Designing an antibody against a ChsH2 zinc ribbon protein

The target is a ChsH2 rubredoxin-like zinc ribbon domain-containing protein from Halobacteria, possibly just one domain of it.

Target sequence: MTAGEVPTYAEGEGLKHESWARALRDGVLLGQECADCEHVLGTPKSVCPGCSGRSLVTVRLPTSGKVFSETTIEVTPEGLGDRYQVGVVDLGPTRLLGRMSDEVEIGDTVAFDGFVEYEDLPGPRFVAEPTG

Starting antibody Fv, numbered sequentially along each chain: VH: EVKLHQSGAELVNPGASVKISCKAPGYTFTSAGMEWVKQRPGHGLEWIGEIYPGSGITNYNEKFKDKATFTADTSSNTAYMQLSSLTSDDSAVYYCAKMRLRYWGQGTTVTVSS VL: DIELTQSPSSMYASLGERVTITCKASQDVLNNINWFQQKPGKSPKTLIYHSKFLKDGVPSRFSGSGSGQDYSLIISSLEFEDMGIYYCLQIFNLPWTFGGGTKLELK

Co-folded model of the target and the binder:
């Protein structure tokens, strides 16, 4: 999906969770920036946690970041030998929880790669990038 | 008012490298990205890329990924851009900027001699 | 890459005149447009961010509007100090890209 197909995300004031989720499913990683204090948020809120203002504008988040923390989940549904990782990714202006497509460690560089679904709720997915 | 101070003008030979500095106030240095922009007469303005000094995360415009390298020193609140393998096409004014290009440095002129 | 087309490329206007400069993006940028002014030999000065927010210290005669792909910078009553080149900039999708500029000269 291209950015020209996102007008539904601009309807109404502020970014709502359903709009955030719809953008995420379309491969667009949205967040918010406070127009008053410049604080950046990775998931939608109605009030800025930095200054309590309500001028939260929709922005596109950076899509490359570093693993800040991670946890490997060893549970293998349906008897498969698969495990998976979740982690907090530092995108620069903000941090965001996501699923890792590759095995990663704290400090590794990762990129936004799409989304995963859990019980009809999407979350961002990240893939390891080679260090240059 | 975020005030950004860039290093002075450079006159350099083809094939050399140059490193431009940009000092920012400490209260904003790690909380926001530092952007780098190239301006040439007749070629407009081009975004080179950015660094987030707190984490070291960088994003490069594909056009400049083999030309520019960003670093940051949080102890001195200074970001750096190194330009390598200079040619005449690299002669330009280079700006740093902060807060998604809300605040701009004064510019650094780089002249690559013929 | 998102392309920004500014119109006009240059113009003359009289003191007190209302000036409108437009910026058309090749795709929706969700109001992620900045406007800045550059005078000869000077660094850029941001006027408007996120399409409509006036940066502190910028005179209230400047305003911005638009949505989707279509944005405008408006000077309600032109003053002598407003001469220079005006640029739009999109900060929605990497790489960030700039409009070609609008040179504003006093008639």
């Amino acid at each position: 999906m291209t950015a020209g197909e996102v007008p539904t995300y601009a309807e109404g004031e502020g970014l709502k969770h359903e709009s955030w989720a719809r953008a995420l499913r379309d491969g667009v990683l949205l967040g918010q920036e406070c127009a008053d204090c410049e604080h950046v948020l990775g998931t939608p809120k109605s009030v800025c946690p930095g200054c309590s203002g309500r001028s939260l504008v929709t922005v596109r988040l950076p899509t490359s970041g570093k693993v800040f923390s991670e946890t490997t989940i060893e549970v293998t549904p349906e008897g498969l030998g698969d495990r998976y990782q979740v982690g907090v990714v530092d995108l620069g202006p903000t941090r965001l929880l996501g699923r890792m497509s590759d095995e990663v460690e704290i400090g590794d560089t990762v990129a936004f790669d799409g989304f995963v679904e859990y019980e009809d709720l999407p979350g961002p997915r990240f893939v390891a990038e080679p260090t240059g | 008012e975020v005030k950004l101070h860039q290093s002075g003008a450079e006159l350099v030979n083809p094939g050399a490298s140059v490193k431009i500095s940009c000092k920012a106030p400490g209260y904003t240095f790690t909380s926001a990205g530092m952007e780098w922009v190239k301006q040439r007469p007749g070629h407009g303005l081009e975004w080179i890329g950015e660094i987030y000094p707190g984490s070291g995360i960088t994003n490069y415009n594909e056009k400049f990924k083999d030309k520019a390298t960003f670093t940051a020193d949080t102890s001195s609140n200074t970001a750096y851009m190194q330009l390598s393998s200079l040619t005449s096409d690299d002669s330009a004014v280079y700006y740093c900027a902060k807060m998604r290009l809300r605040y701009w440095g004064q510019g650094t002129t780089v002249t690559v001699s013929s | 890459d998102i392309e920004l087309t500014q119109s006009p490329s240059s113009m003359y206007a009289s003191l007190g005149e209302r000036v409108t400069i437009t910026c058309k993006a090749s795709q929706d940028v969700l109001n992620n447009i900045n406007w800045f002014q550059q005078k000869p030999g000077k660094s850029p000065k941001t006027l408007i961010y996120h399409s409509k927010f006036l940066k502190d210290g910028v005179p209230s005669r400047f305003s911005g509007s638009g949505s989707g792909q279509d944005y405008s910078l408006i000077i309600s009553s032109l003053e002598f100090e407003d001469m220079g080149i005006y640029y739009c900039l999109q900060i929605f999708n990497l790489p960030w890209t700039f409009g070609g500029g609008t040179k504003l000269e006093l008639k």

Nothing here is measured in a lab: every structure and outcome comes from a prediction model.

1. What happens with heavy Tyr52→Leu + heavy Ile57→Leu + light His50→Ile + light Phe92→Asp? Predicted binding is greatly reduced, and the mutant cannot be placed reliably. Originally, heavy Tyr52 rests on target Gly92 and Pro93, heavy Ile57 near target Lys66, light His50 on target Val57, and light Phe92 on target Val6 and Arg60. Losing three rings at once may remove too much packing surface.

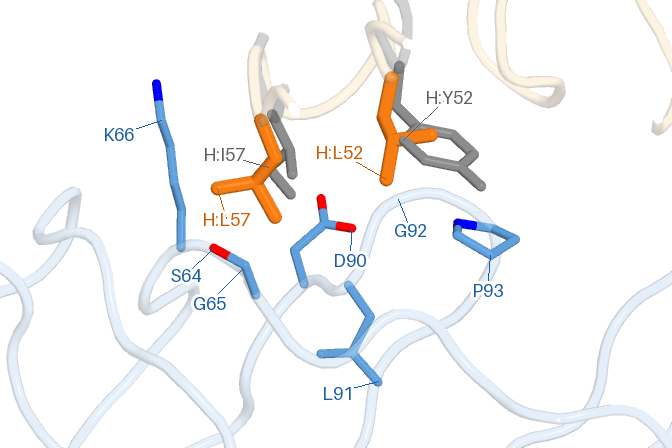
Heavy Tyr52→Leu + Ile57→Leu overlaid on the earlier pose near target Lys66, Gly92 and Pro93, with old side chains gray, new ones orange and target residues blue. These views use one predicted model apiece and draw its polar contacts as dashes; the text counts only contacts that most of the models share.

2. How about heavy Tyr52→Val + light His50→Ser? Computed binding again drops steeply, with no dependable pose. Both failures replace these two rings, suggesting that at least one matters. The starting design remains the current lead.

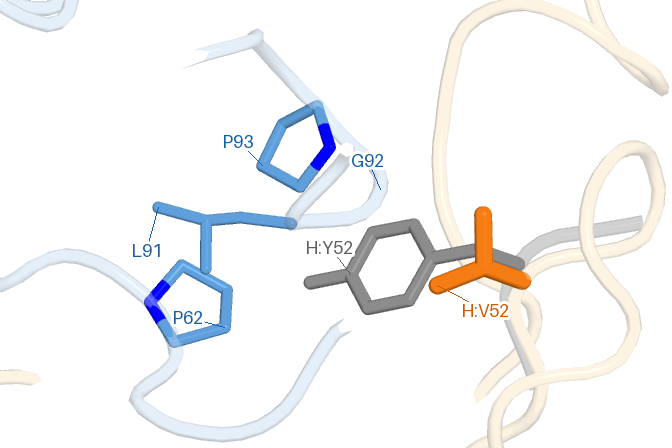
Heavy Tyr52→Val overlaid on the earlier pose beside target Pro62, Gly92 and Pro93.

3. What does heavy Gly54→Arg + light Phe92→Trp do? It is predicted to boost binding and becomes the current lead. Where glycine made no lasting contact, arginine forms a salt bridge with target Asp90 and a hydrogen bond to the target's Gly92 backbone, despite the like charge of target Arg95 nearby. Tryptophan keeps target Arg60 and trades Val6 for Leu30 and Val59, greasy partners suited to its broad ring. Either change could be responsible.

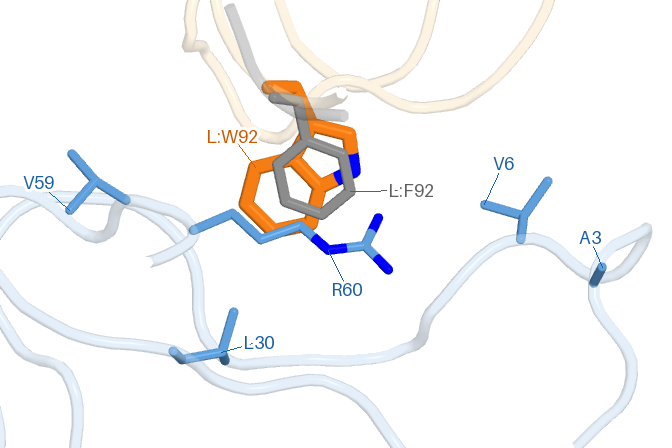
Light Phe92→Trp among target Val6, Leu30, Val59 and Arg60.

4. Where does heavy Ile57→Gln + light His50→Arg lead? The mutant scores below the current lead. Glutamine touches target Ser64 but gives up Gly65 and Lys66. Arginine stays on target Val57 and adds a salt bridge to Glu33, while heavy Arg100 loses its contact with target Val59. The lost packing may outweigh the new charge pair.

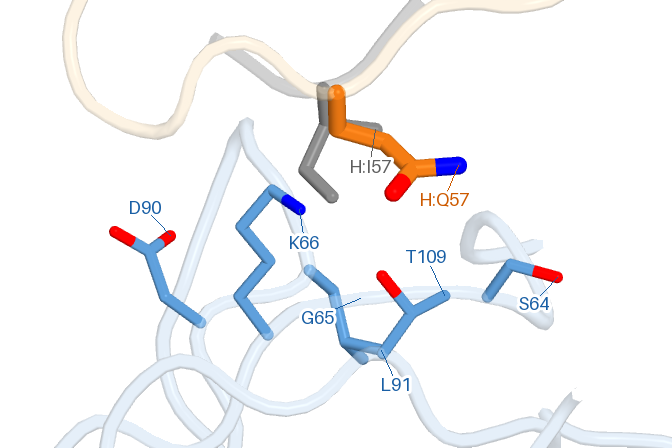
Heavy Ile57→Gln near target Ser64, Gly65 and Lys66.

5. And heavy Ser55→Ile alone? Predicted binding is improved, and the change is kept. Serine only grazed the target, whereas isoleucine lies against its Lys66, Asp90 and Leu91; heavy Ile57 also gains target Ser64. The larger side chain probably fills space that serine left open.

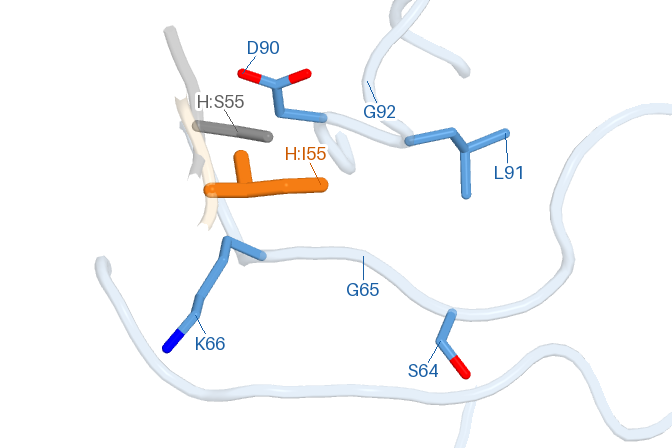
Heavy Ser55→Ile beside target Lys66, Asp90 and Leu91.

6. What follows from light Leu30→Gln + light Trp92→Tyr? Computed binding goes down sharply. Leucine sat against target Thr58, but glutamine merely brushes it and Pro7 through Tyr9. Tyrosine keeps target Arg60 but shifts from the target's Leu30 to Val6. Both replacements are more polar, which may loosen hydrophobic packing.

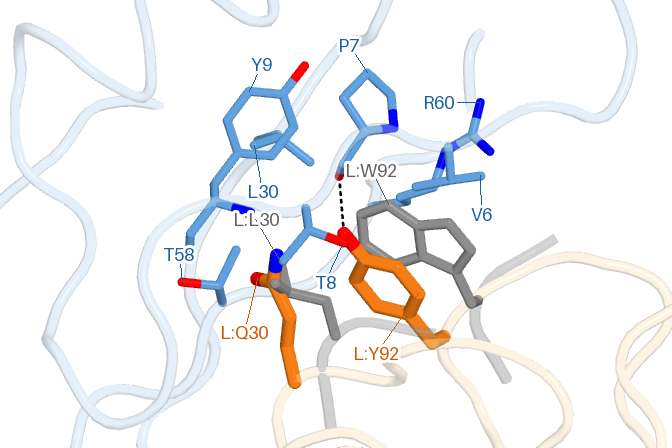
Light Trp92→Tyr + Leu30→Gln near target Val6, Tyr9, Leu30, Thr58 and Arg60.

7. How does light Leu30→Phe + light Phe53→Tyr fare? Predicted binding is essentially unchanged, so the current lead stays. The new phenylalanine contacts target Tyr9 instead of Thr58, and tyrosine holds target Ala35 and Val57 while losing Ser55. These rings appear to be tolerated.

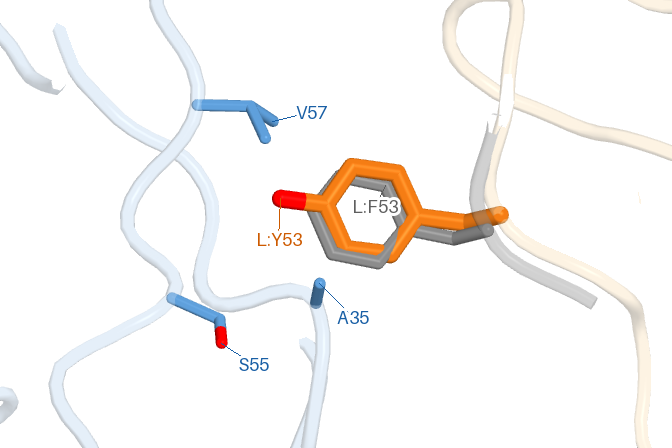
Light Phe53→Tyr beside target Ala35, Ser55 and Val57.

8. What about heavy Met99→Gly + light Phe53→Tyr + light Asn93→Leu + light Trp96→Tyr? This mutant scores above the current lead and replaces it. Glycine gives up most of methionine's contact with target Glu38, and leucine lies against target Arg60 where asparagine made a hydrogen bond. Light Tyr53 keeps target Ala35, Ser55 and Val57, light position 96 has no stable contact either way, and light Leu30 leaves target Thr58. These contacts do not explain the gain.

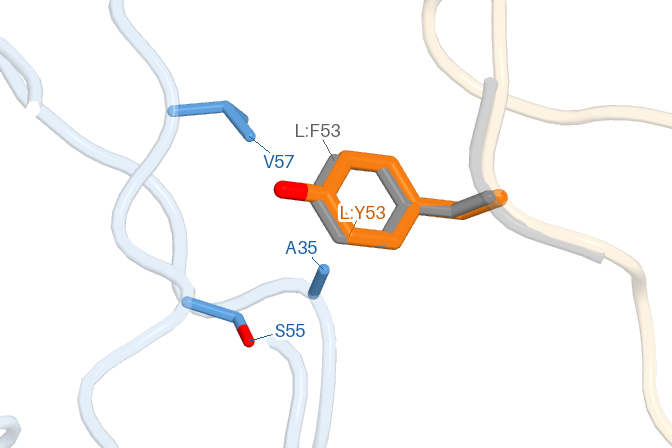
Light Phe53→Tyr with target Ala35, Ser55 and Val57.

9. What comes of heavy Ile55→Asn + heavy Thr58→Ala + heavy Leu101→Ile + light Asn31→Ala? Computed binding holds level, and nothing is kept. Asparagine stays on target Lys66 and hydrogen-bonds to the Asp90 backbone, perhaps making up for lost packing on Leu91. The other three positions make no lasting target contact.

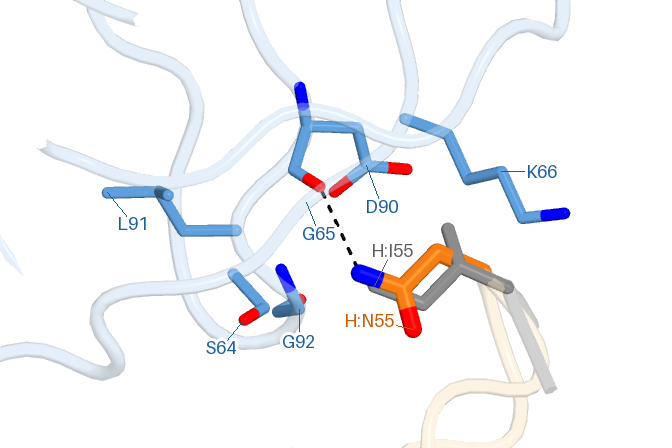
Heavy Ile55→Asn near target Lys66, Asp90 and Leu91.

10. How does the model judge heavy Arg54→Ile + heavy Gly99→Asp + heavy Tyr103→Trp + light Leu30→Lys? The mutant is far less likely to bind, by the model, and has no reliable pose. Isoleucine cannot form the salt bridge with target Asp90. Aspartate would put negative charge near target Glu38, just as the tyrosine that hydrogen-bonds to it is replaced. Light Leu30 had only skimmed the target. The blame cannot be divided.

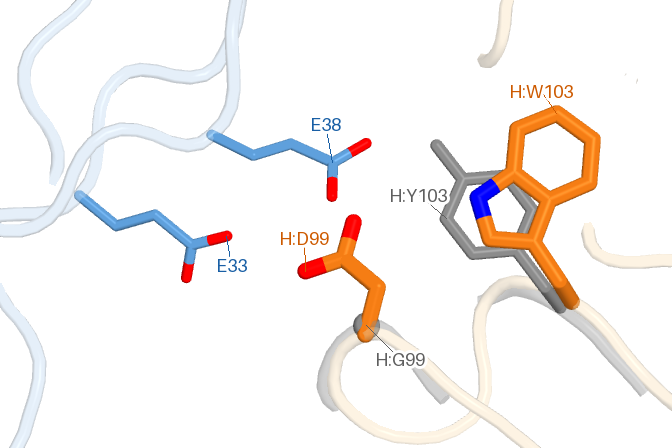
Heavy Gly99→Asp + Tyr103→Trp overlaid on the earlier pose near target Glu33 and Glu38.

11. What of heavy Ala32→Gly + heavy Ile55→Asn + heavy Leu101→Ile + light Lys55→Ala? The mutant scores about level with the current lead, which stays. Asparagine again touches target Lys66 and bonds to the Asp90 backbone, while the other changes lie off the interface. Heavy Arg102 loses its salt bridge to target Glu33 and its packing on Glu38 without evident cost.

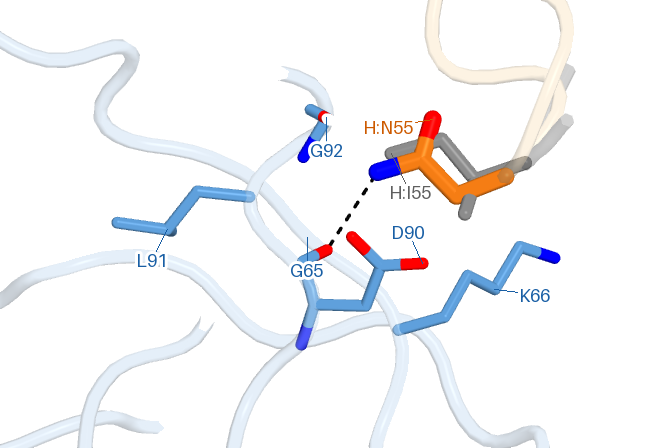
Heavy Ile55→Asn beside target Lys66, Asp90 and Gly92.

12. What results from heavy Ile55→Val + heavy Arg100→Ala + light His50→Val + light Tyr53→Arg? The set is predicted to diminish binding. Heavy Val55 swaps target Leu91 for Gly92, and alanine forfeits arginine's salt bridge to target Glu33 and packing on Val59. Light Val50 keeps target Val57 but loses the hydrogen bond to the Thr58 backbone. Light Arg53 leaves target Val57, gaining a salt bridge with Asp36 and a hydrogen bond to Ser55, which apparently fail to offset the losses.

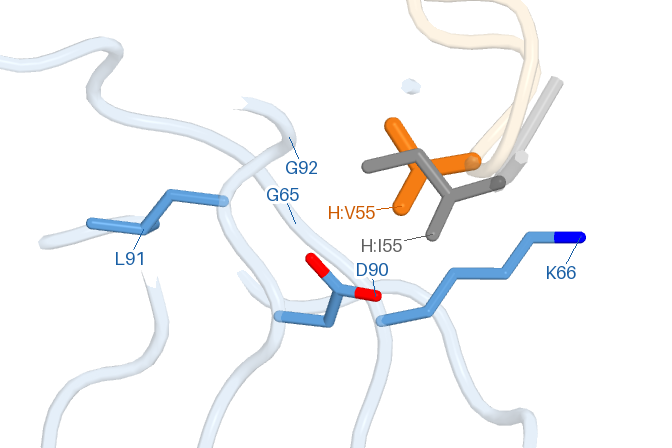
Heavy Ile55→Val near target Lys66, Asp90 and Gly92.

13. What does heavy Thr28→Ser bring? Predicted binding is much the same, and the change is dropped. Neither residue engages the target, so losing a methyl group probably matters little.

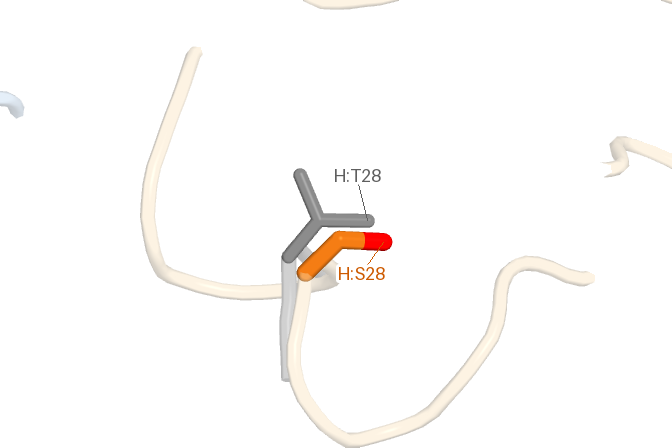
Heavy Thr28→Ser, with no target residue close enough to draw.

14. And heavy Gly56→Asp + heavy Thr58→Ala? Computed binding stays about where it was, as does the current lead. Although both positions flank heavy Ile57, neither makes a stable target contact before or after.

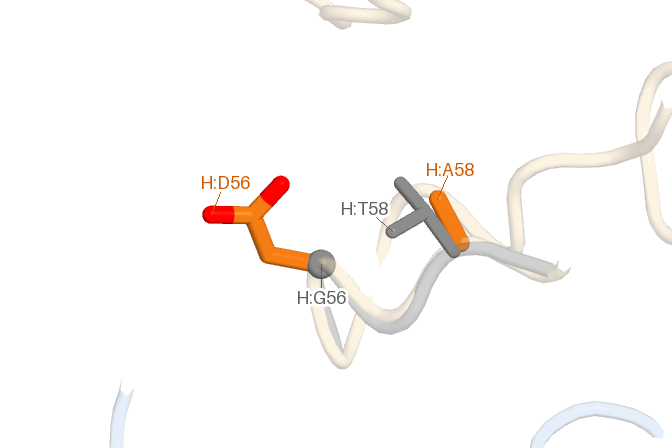
Heavy Gly56→Asp + Thr58→Ala, with no target residue near enough to show.

15. What happens with heavy Arg54→Gly + heavy Ile55→Ser + light Trp92→Phe + light Leu93→Asp? Predicted binding is reduced. The first three changes restore starting residues, giving up the salt bridge to target Asp90 and close packing on target Lys66, Leu30 and Val59. Heavy Tyr103 also loses its hydrogen bond to target Glu38. New salt bridges, from light Asp93 to target Arg60 and from heavy Lys98 to target Glu38, do not seem to compensate.

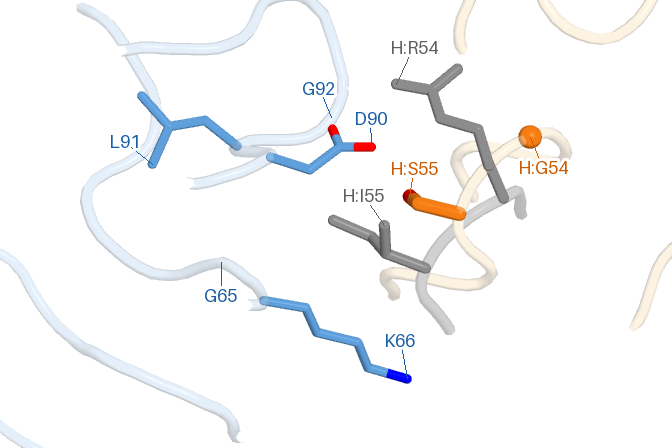
Heavy Ile55→Ser + Arg54→Gly near target Lys66, Asp90 and Gly92.

The best design is mutant 8, which scores far above the start and has a confidently predicted interface. It carries heavy Gly54→Arg + Ser55→Ile + Met99→Gly and light Phe53→Tyr + Phe92→Trp + Asn93→Leu + Trp96→Tyr.

Final sequence: VH: EVKLHQSGAELVNPGASVKISCKAPGYTFTSAGMEWVKQRPGHGLEWIGEIYPRIGITNYNEKFKDKATFTADTSSNTAYMQLSSLTSDDSAVYYCAKGRLRYWGQGTTVTVSS VL: DIELTQSPSSMYASLGERVTITCKASQDVLNNINWFQQKPGKSPKTLIYHSKYLKDGVPSRFSGSGSGQDYSLIISSLEFEDMGIYYCLQIWLLPYTFGGGTKLELK

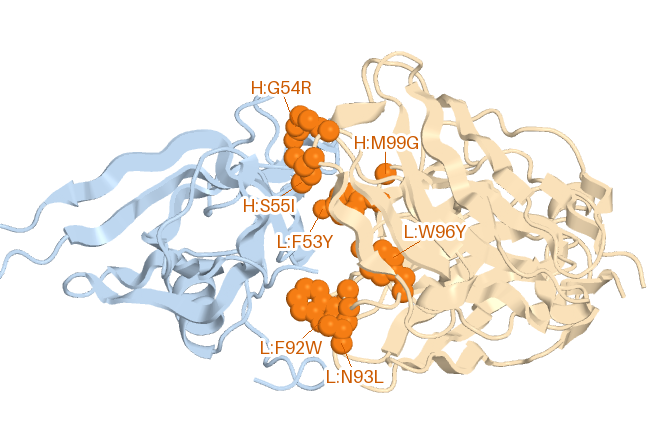
The whole final complex, with the target pale blue, the binder pale orange and side chains that differ from the start as orange spheres.

On the heavy chain, the predictions favor Tyr52 against target Gly92 and Pro93, Arg54 paired with target Asp90, and Ile57 along target Ser64 to Lys66. Heavy position 55 suits isoleucine, the only gain isolated by a single change, though asparagine with its backbone hydrogen bond appears comparable. The acidic target Glu33 and Glu38 are met by heavy Arg100, Arg102 and Tyr103.

On the light chain, they favor His50 and an aromatic residue at 53 over target Val57, Trp92 against target Leu30, Val59 and Arg60, and Leu93 beside that arginine.

The predictions argue against replacing heavy Tyr52 and light His50 together, removing heavy Arg54 or Arg100, putting acid near target Glu38, making light position 30 polar, or trading packing for extra salt bridges. These warnings rest on combined changes, so each is an inference.